# Nanobody designs against a Lachnospiraceae acylphosphatase

The site on this Lachnospiraceae acylphosphatase posed a problem of mixed chemistry. Across a helix and the neighbouring strands, nonpolar side chains lay among acids, amides and an arginine, so a binder had to cover greasy surface without leaving polar groups unpaired. All structures and binding effects described here, however plausible, were computed and not measured.

Target sequence: MNKKIRRRFCFKGHVQGVGFRYKTYYLAQKYNVTGWVQNEFDGSVTSEVQGDEVSVDLILQALFNDRYIRIDDMETKALPLEENERGFAMRN

Starting nanobody: QVQLVETGGGLVQPGGSLRLSCTASGFTVSDYNNTWYRQAPGKQRELVAVIFAAIGSTNYTDSVRGRFTISRDNTKNMVYLQMNSLKPEDTAVYYCNVWEFSSWGQGTQVTVSS

Computed backbone of the complex, before any changes:
């Protein structure tokens, strides 16, 4: 069963300057999800990701497994789907 | 009202083992990504382990990889952390959590000391 979801994430740790946004963009293309990722002034990275639950978990697994990214904490919030969203954007 | 209660902490010698338990109420653990965090004195709370609900795989912070195992028992609505080969650096209060929830339990103290 491929339930489609949308979530906002806030990643904290050593997450800026390590290719986080580029890896997230690449994974979004690979798993066919939409949304965006951006650096925040406080050193965190935020993202909204929309796709099936398996694809979203695979993206998270890959980010957590990356050699250069260290995620010390993550927060998430469920969001309503964005029906007309296409593509995945790197912001900031 | 959702609630997570941690048990199973204690005093243990280096090299020993403990199994932490997390009793969940108000929600079904299999519907969410379940985590364990820890907080040592003077440090920020840090992620230790996660189990991904939709794919069933797990991940760990590097300092515990190979020594700790997160698991769950869906029939009891519980999450566990098996902690082997414990080190003094593992001394902390341990918390279970679900990222979507904004509240934390009291945690369970793990002390690794000779």
């Amino acid at each position: 069963m491929n339930k489609k979801i949308r979530r906002r994430f806030c990643f904290k740790g050593h997450v800026q300057g390590v290719g986080f946004r580029y890896k997230t963009y690449y994974l979004a293309q690979k798993y066919n999800v939409t949304g965006w990722v951006q650096n925040e002034f406080d050193g965190s990275v935020t993202s909204e990701v929309q796709g099936d639950e398996v694809s979203v978990d695979l993206i998270l697994q890959a980010l957590f497994n990356d050699r250069y990214i260290r995620i010390d904490d993550m927060e998430t919030k469920a969001l309503p789907l964005e029906e007309n969203e296409r593509g995945f954007a790197m912001r900031n | 009202q959702v609630q997570l209660v941690e048990t199973g902490g204690g005093l243990v010698q280096p090299g020993g083992s403990l199994r932490l338990s997390c009793t969940a109420s108000g929600f079904t653990v299999s519907d969410y990504n379940n985590t364990w965090y820890r907080q040592a004195p003077g440090k920020q709370r840090e992620l230790v382990a996660v189990i991904f609900a939709a794919i069933g795989s797990t991940n760990y912070t590097d300092s515990v990889r190979g020594r700790f195992t997160i698991s769950r028992d869906n029939t009891k609505n519980m999450v566990y952390l098996q902690m082997n080969s414990l080190k003094p650096e593992d001394t902390a209060v341990y918390y279970c959590n679900v990222w979507e929830f904004s509240s934390w339990g009291q945690g369970t103290q793990v002390t690794v000391s000779s």

Numbering runs sequentially along each chain, without an antibody scheme, and residues belong to the binder unless marked as the target's. At the start, CDR2 lay along the target helix, CDR3 met the strands, and framework residues Y37 and L47 reached target D73 and D72. Each design was made from and compared with the reference, the best design so far, initially the starting nanobody.

1. With F52->S, I55->N, S57->I and W99->Y, predicted affinity was far lower. No reliable pose emerged. In the reference, CDR2 residues F52 and I55 covered the target helix, including L60 and L58 respectively, S57 hydrogen-bonded to target Q61, and W99 in CDR3 lay against target F64, M74 and T76. Shrinking so much nonpolar surface probably hurt, though no single edit could be blamed.

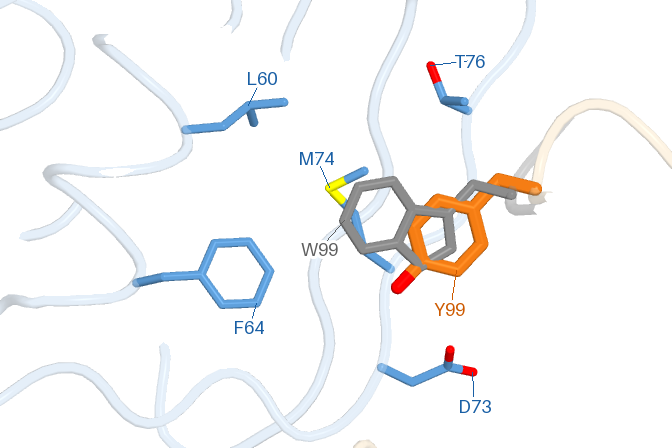
W99->Y laid onto the reference pose near target F64, M74 and T76, with the old side chain gray, the new one orange and target residues blue. In every panel, a dashed line is a polar contact in that particular model; only those that persist from model to model count as bonds in the text.

2. S57->Y alone gave a poorer predicted binder. Serine's hydrogen bond to target Q61 became a packing contact, while N59 gained a bond to the backbone of target F64. The glutamine's amide seemingly suited a small polar partner better than a ring.

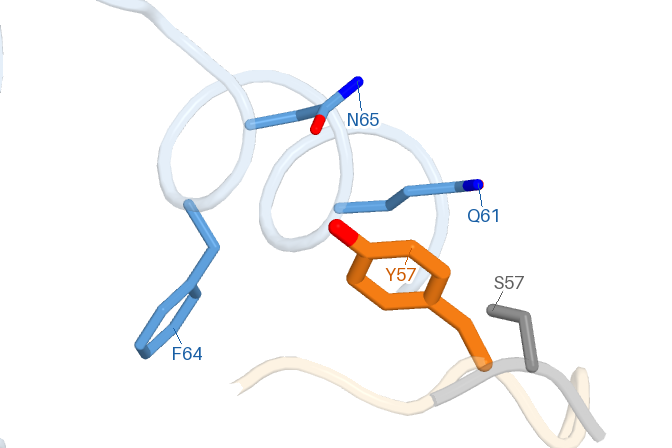
S57->Y beside target Q61, F64 and N65.

3. N33->V, S57->T and N59->D were predicted to be severely damaging. The complex could not be placed with confidence. The original residues, one in CDR1 and two in CDR2, had hydrogen-bonded to target D57, Q61 and N65, respectively. Valine could not make such a side-chain bond, and aspartate brought negative charge to an already acidic site, either of which may have contributed.

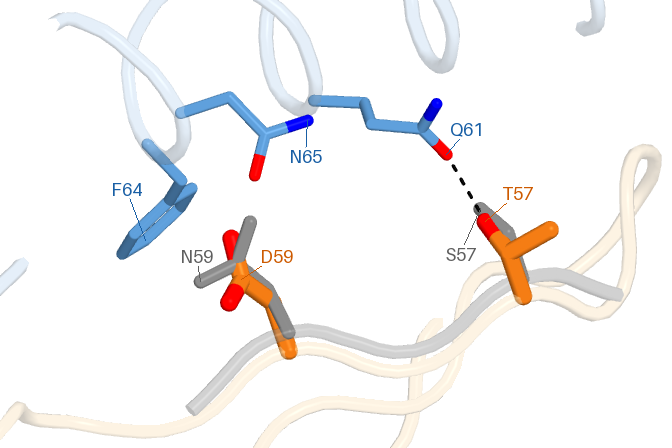
N59->D and S57->T with target Q61, F64 and N65.

4. The combination of A53->S, A54->D, I55->V and E100->I scored far below the reference. Its pose was uncertain. A54 had nestled against target E53, V54 and D57, so an aspartate there would probably face repulsion from both acids. Isoleucine also could not keep the salt bridge from E100, in CDR3, to target R7.

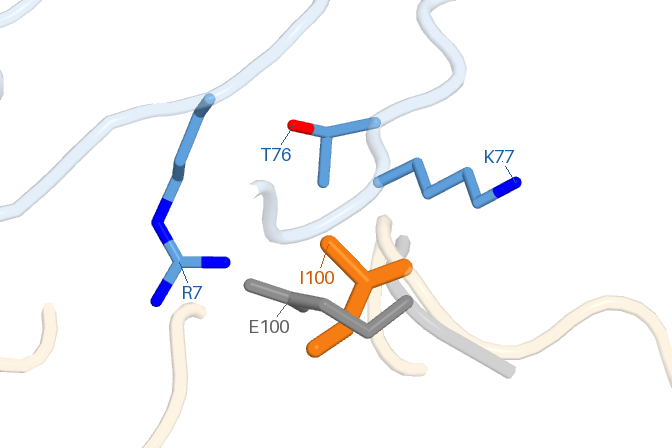
E100->I laid onto the reference pose near target R7, T76 and K77.

5. F101->G, in CDR3, was expected to enhance affinity, and this design became the reference. Neither residue contacted the target steadily, so the effect was presumably indirect, perhaps through a more flexible loop. Framework R45 gained a salt bridge to target D73 and L47 packed against target D72, although E46 came close to that same acid. Hydrogen bonds from Y37 to target D73 and from W99 to the backbone of target M74 were lost.

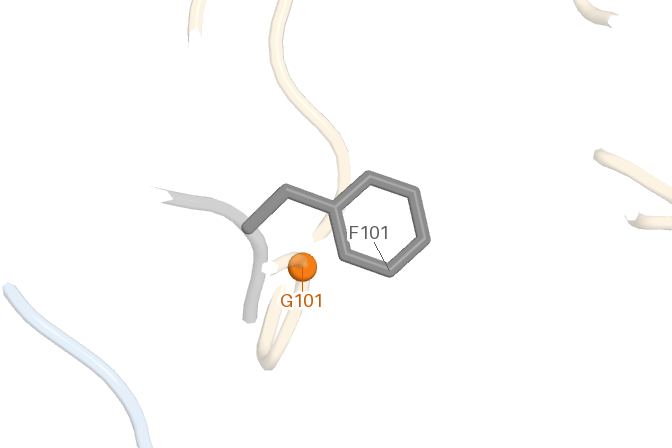
F101->G, with no target residue close enough to be drawn.

6. Predicted affinity was lower with E100->W. Glutamate had paired with target R7, made a backbone hydrogen bond to target T76 and packed along the strand as far as target A78. Tryptophan only grazed that stretch, apparently giving up polar bonds without finding a nonpolar seat.

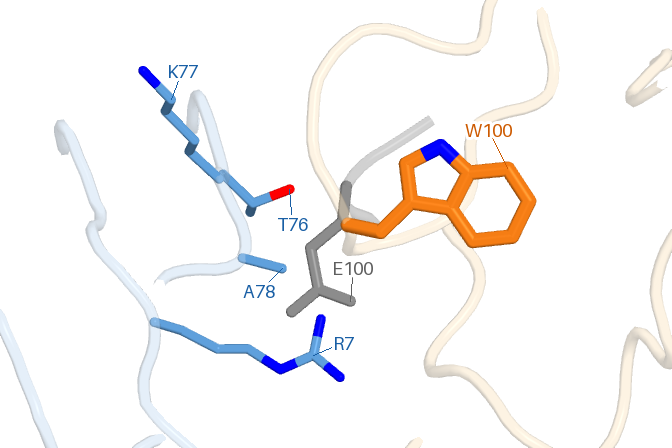
E100->W near target R7, T76, K77 and A78.

7. N33->Y, W99->F and E100->G made a much poorer predicted binder. Y33 hydrogen-bonded to target R7 and D57 and packed against target L60 and M74. However, F99 lacked tryptophan's contacts with target F9, L60 and T76, and glycine gave up the salt bridge to target R7. R45 also lost its bridge to target D73. In this setting, the losses evidently outweighed what the tyrosine added.

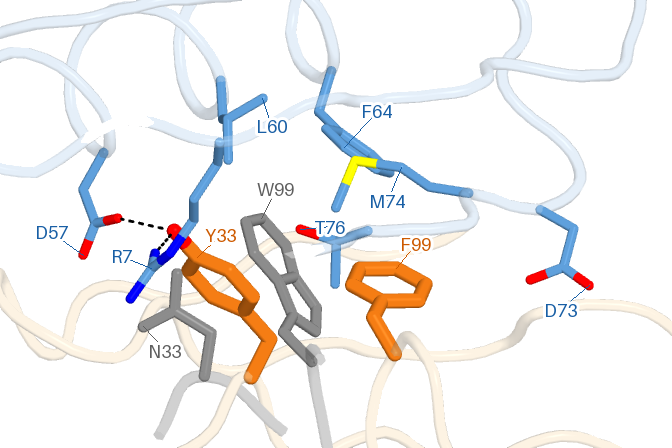
W99->F and N33->Y among target R7, D57, L60, F64 and M74.

8. Together, N33->S, F52->Y, S57->Y and N59->W were expected to reduce affinity. S33 hardly reached target D57, Y52 lost contact with target F64, and Y57 again traded the bond to target Q61 for packing. W59 packed on target F64 and bonded to its backbone, but no longer to target N65. The added rings seemed a poor exchange for the polar links to the helix.

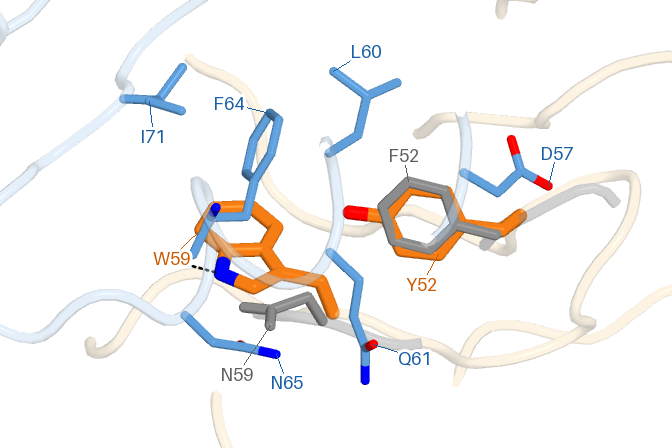
F52->Y and N59->W along target D57, L60, Q61, F64 and N65.

9. The design carrying N33->H, F52->Y, I55->L and E100->R scored far below the reference. H33 touched target L60 but made no bond to target D57. Y52 again missed target F64, and L55 lost isoleucine's contacts with target V54 and Q61, despite a backbone bond to target D57. R100 replaced the partner of target R7 with a like charge and made almost no contact. Both helix and strand contacts had thinned, which probably explained the drop.

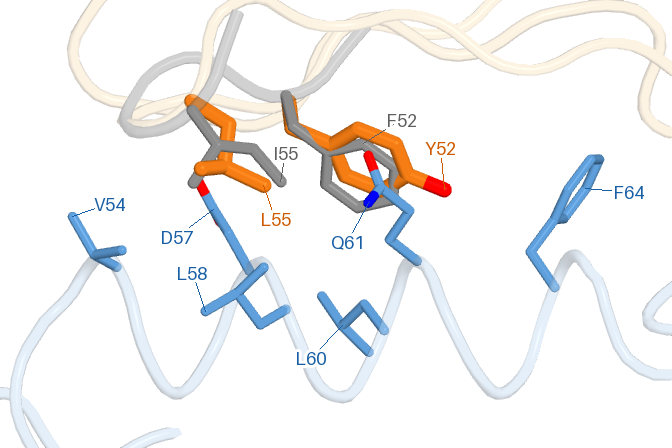
I55->L and F52->Y against target V54, D57, L58, L60, Q61 and F64.

10. D31->S, in CDR1, was predicted to be tolerated, with essentially no change, and the reference was kept. Aspartate had only brushed target E53, and serine made no lasting contact. Elsewhere, W99 gained a backbone bond to target T76 while L47 and E100 lost some packing. The side chain at 31 appeared peripheral.

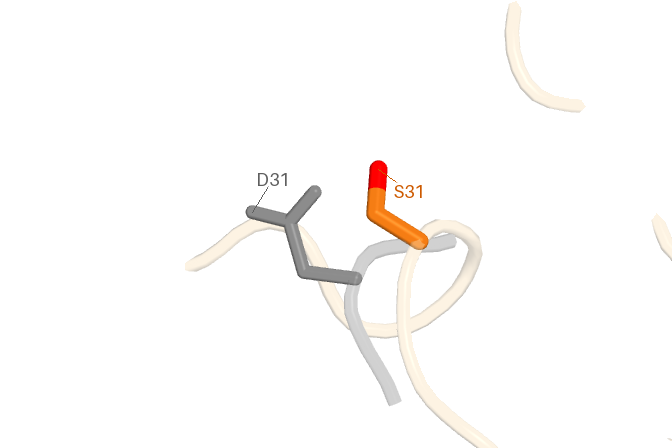
D31->S, with no target residue near enough to be shown.

11. For D31->G, N33->Y and F52->Y, predicted affinity was lower. Y33 kept the bond to target D57 and added packing on target R7, L60 and T76, while Y52 retained all of phenylalanine's partners. The framework lost the R45 salt bridge to target D73 and the L47 packing on target D72. Contacts at the edited positions did not explain the decline.

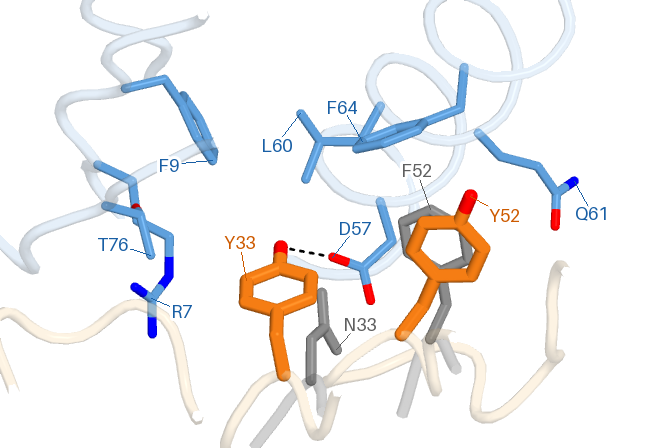
F52->Y and N33->Y with target R7, D57, L60, F64 and T76.

12. N33->Y, A53->V and E100->G were expected to reduce affinity sharply. Y33 bonded to target D57 and packed on target L60, and the backbone of V53, in CDR2, also bonded to target D57. Yet glycine abandoned target R7, and this time the tyrosine did not reach it. That loss, along with the R45 bridge to target D73, may have outweighed the gains on the helix.

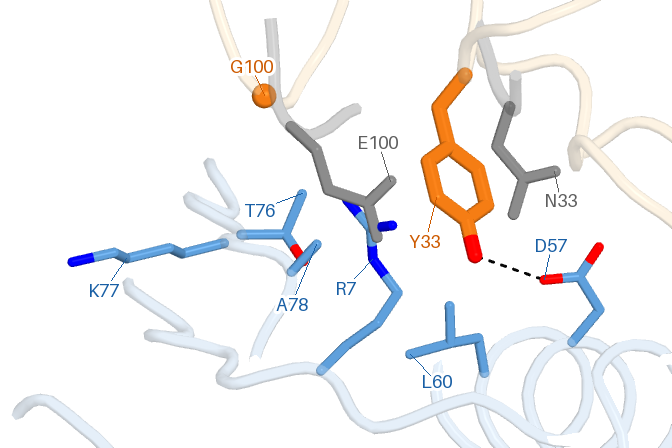
N33->Y and E100->G near target R7, D57, L60 and T76.

13. A54->P on its own was predicted to be highly damaging. No dependable pose was found. Alanine had packed on target E53 and V54 and hydrogen-bonded through its backbone to target D57. Proline lacks the amide hydrogen for such a bond and restricts the backbone, so it probably disrupted this CDR2 turn.

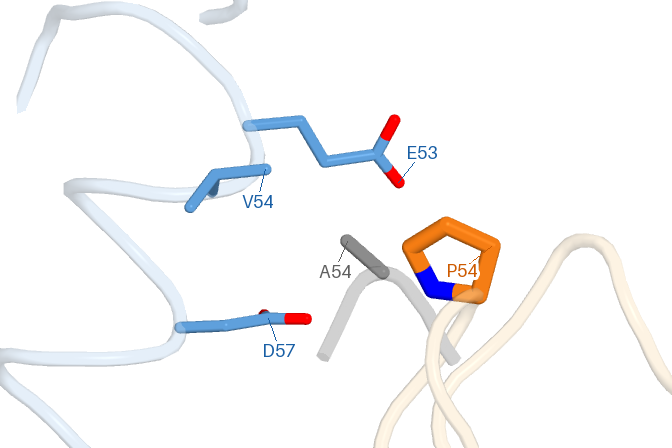
A54->P laid onto the reference pose beside target E53, V54 and D57.

14. N34->P, W99->F and E100->G gave a better predicted binder, which became the reference. P34, in CDR1, made no steady contact, and G100 gave up the salt bridge to target R7. In place of tryptophan's broad packing, F99 paired backbone to backbone with target T76. The backbones of D31 and A53 gained bonds to target R7 and D57, and E46 no longer crowded target D72. The same CDR3 edits had fared badly in design 7, alongside N33->Y and without the proline, so their value apparently depended on CDR1.

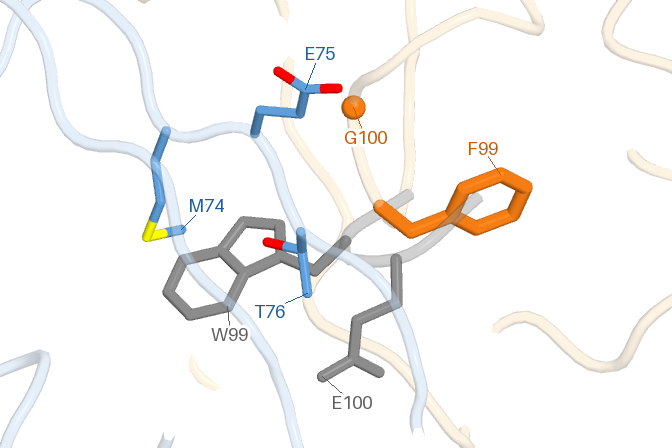
E100->G and W99->F near target M74, E75 and T76, with the old binder laid onto the new pose.

15. With Y32->V, N33->W, F52->V and G100->L, the design scored far below the reference. Its placement was unresolved. The edits removed the Y32 ring that had packed on target R7, the N33 amide that had bonded to target D57, and the F52 ring that had spanned target L60 and F64. As in design 1, a small residue at 52 may have left the helix poorly covered.

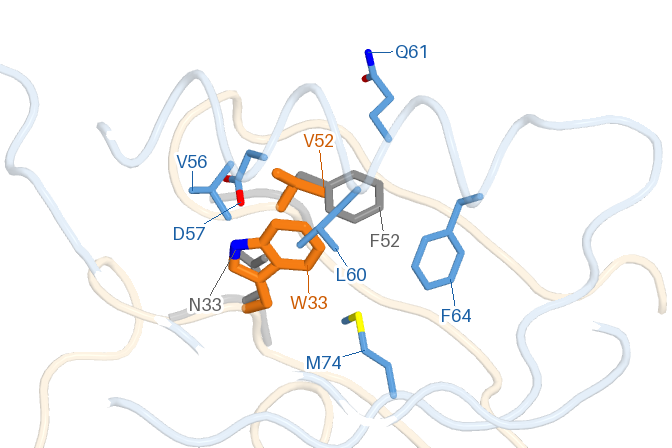
N33->W and F52->V laid onto the reference pose near target D57, L60, Q61 and F64.

16. The single edit N33->R gave much lower predicted affinity. Although arginine might have paired with target D57, it lost asparagine's bond to that acid, lay against target F9 and L60, and hydrogen-bonded to target T76. D31 exchanged its backbone bond to target R7 for a salt bridge. Placing an unpaired charge against nonpolar side chains was probably costly.

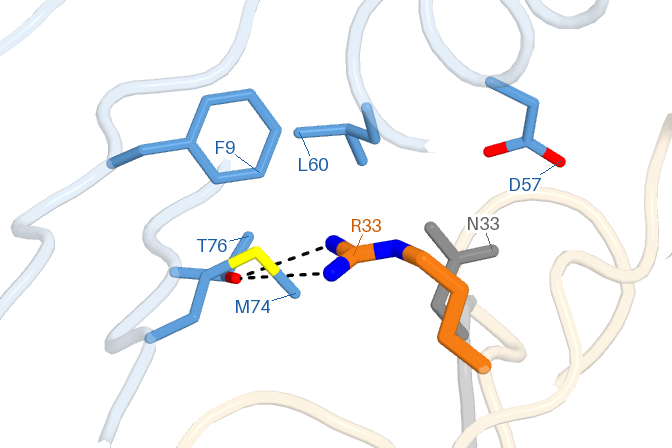
R33 from N33->R among target F9, D57, L60, M74 and T76.

17. N33->F, N59->D and F99->L produced a far poorer predicted binder. No convincing pose was obtained. Phenylalanine offered no hydrogen-bond donor to target D57, and aspartate replaced the amide that had bonded to target N65, as in design 3. Whether leucine could preserve the backbone pairing of F99 with target T76 remained unknown.

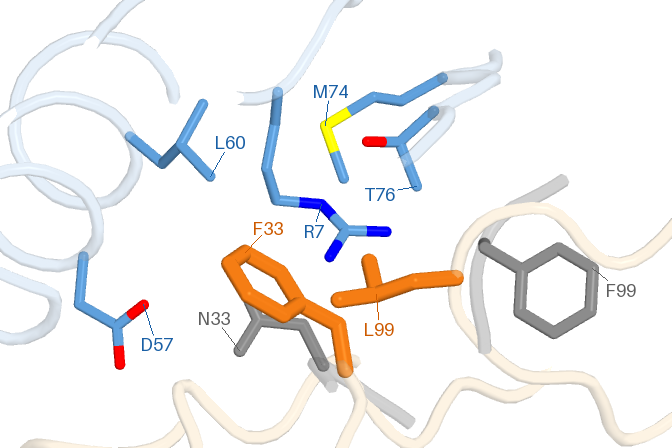
N33->F and F99->L with target R7, D57, L60, M74 and T76.

18. T28->S, Y32->G, N33->Y and A53->V were predicted to be advantageous, and this design became the reference. Y33 hydrogen-bonded to both target R7 and D57 and packed on target F9, L60, M74 and T76, bridging helix and strands. S28 and G32, in CDR1, had no steady contacts, and V53 kept the backbone bond to target D57. Tyrosine at 33 had appeared in losing designs 7, 11 and 12, so P34 or the removal of the Y32 ring may have helped it settle, though no variant isolated this.

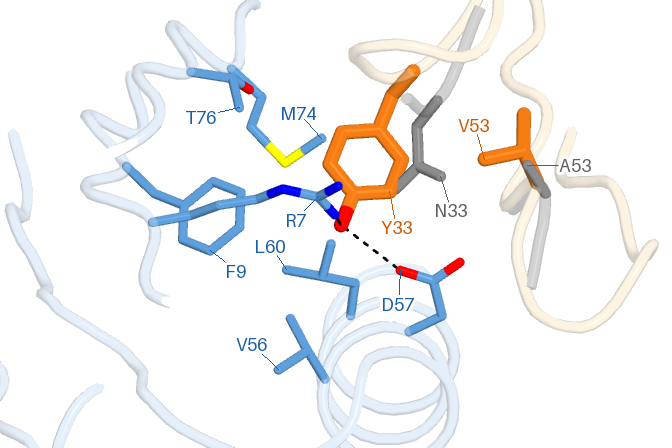
N33->Y and A53->V with target R7, F9, D57, L60, M74 and T76.

Design 18 was the best overall, with a confidently modelled interface and far higher predicted affinity than the start. It carried F101->G from design 5, N34->P, W99->F and E100->G from design 14, and its own edits.

Final nanobody: QVQLVETGGGLVQPGGSLRLSCTASGFSVSDGYPTWYRQAPGKQRELVAVIFVAIGSTNYTDSVRGRFTISRDNTKNMVYLQMNSLKPEDTAVYYCNVFGGSSWGQGTQVTVSS

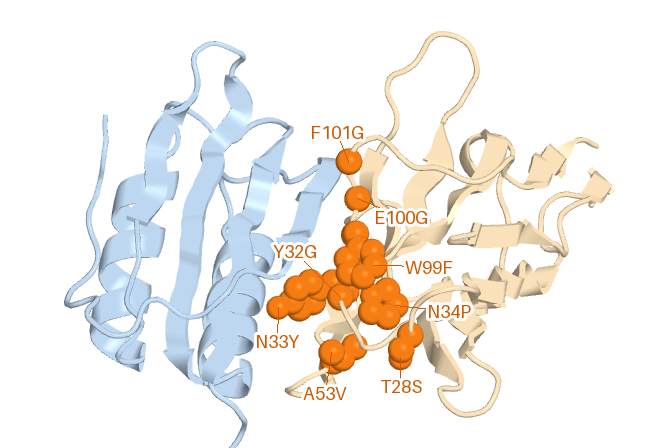
The final complex, with the target pale blue, the binder pale orange and side chains that differ from the start as orange spheres.

The predictions favored a binder that surrounded target D57 with hydrogen-bond donors while covering the nonpolar surface beside it. On the helix, this meant an aromatic F52 over target L60 and F64, a branched I55 against target V54 and L58, and a small A54 with its backbone amide free. Small, neutral, polar S57 and N59 served target Q61 and N65. Position 33 suited asparagine or, with the final neighbouring residues, a tyrosine whose ring filled the gap between helix and strands and whose hydroxyl joined target R7 and D57.

Along the strands, the favored arrangement paired the backbones of F99 and G101 with target T76 and D73, supported by framework Y37 on target D73 and L47 on target F64 and D72. The E100 salt bridge proved dispensable only in designs that carried P34 and gave target R7 another partner. Single edits argued against proline at 54, arginine at 33, tyrosine at 57 and tryptophan at 100. Combined edits argued, less firmly, against small residues at 52 and acids at 54 or 59.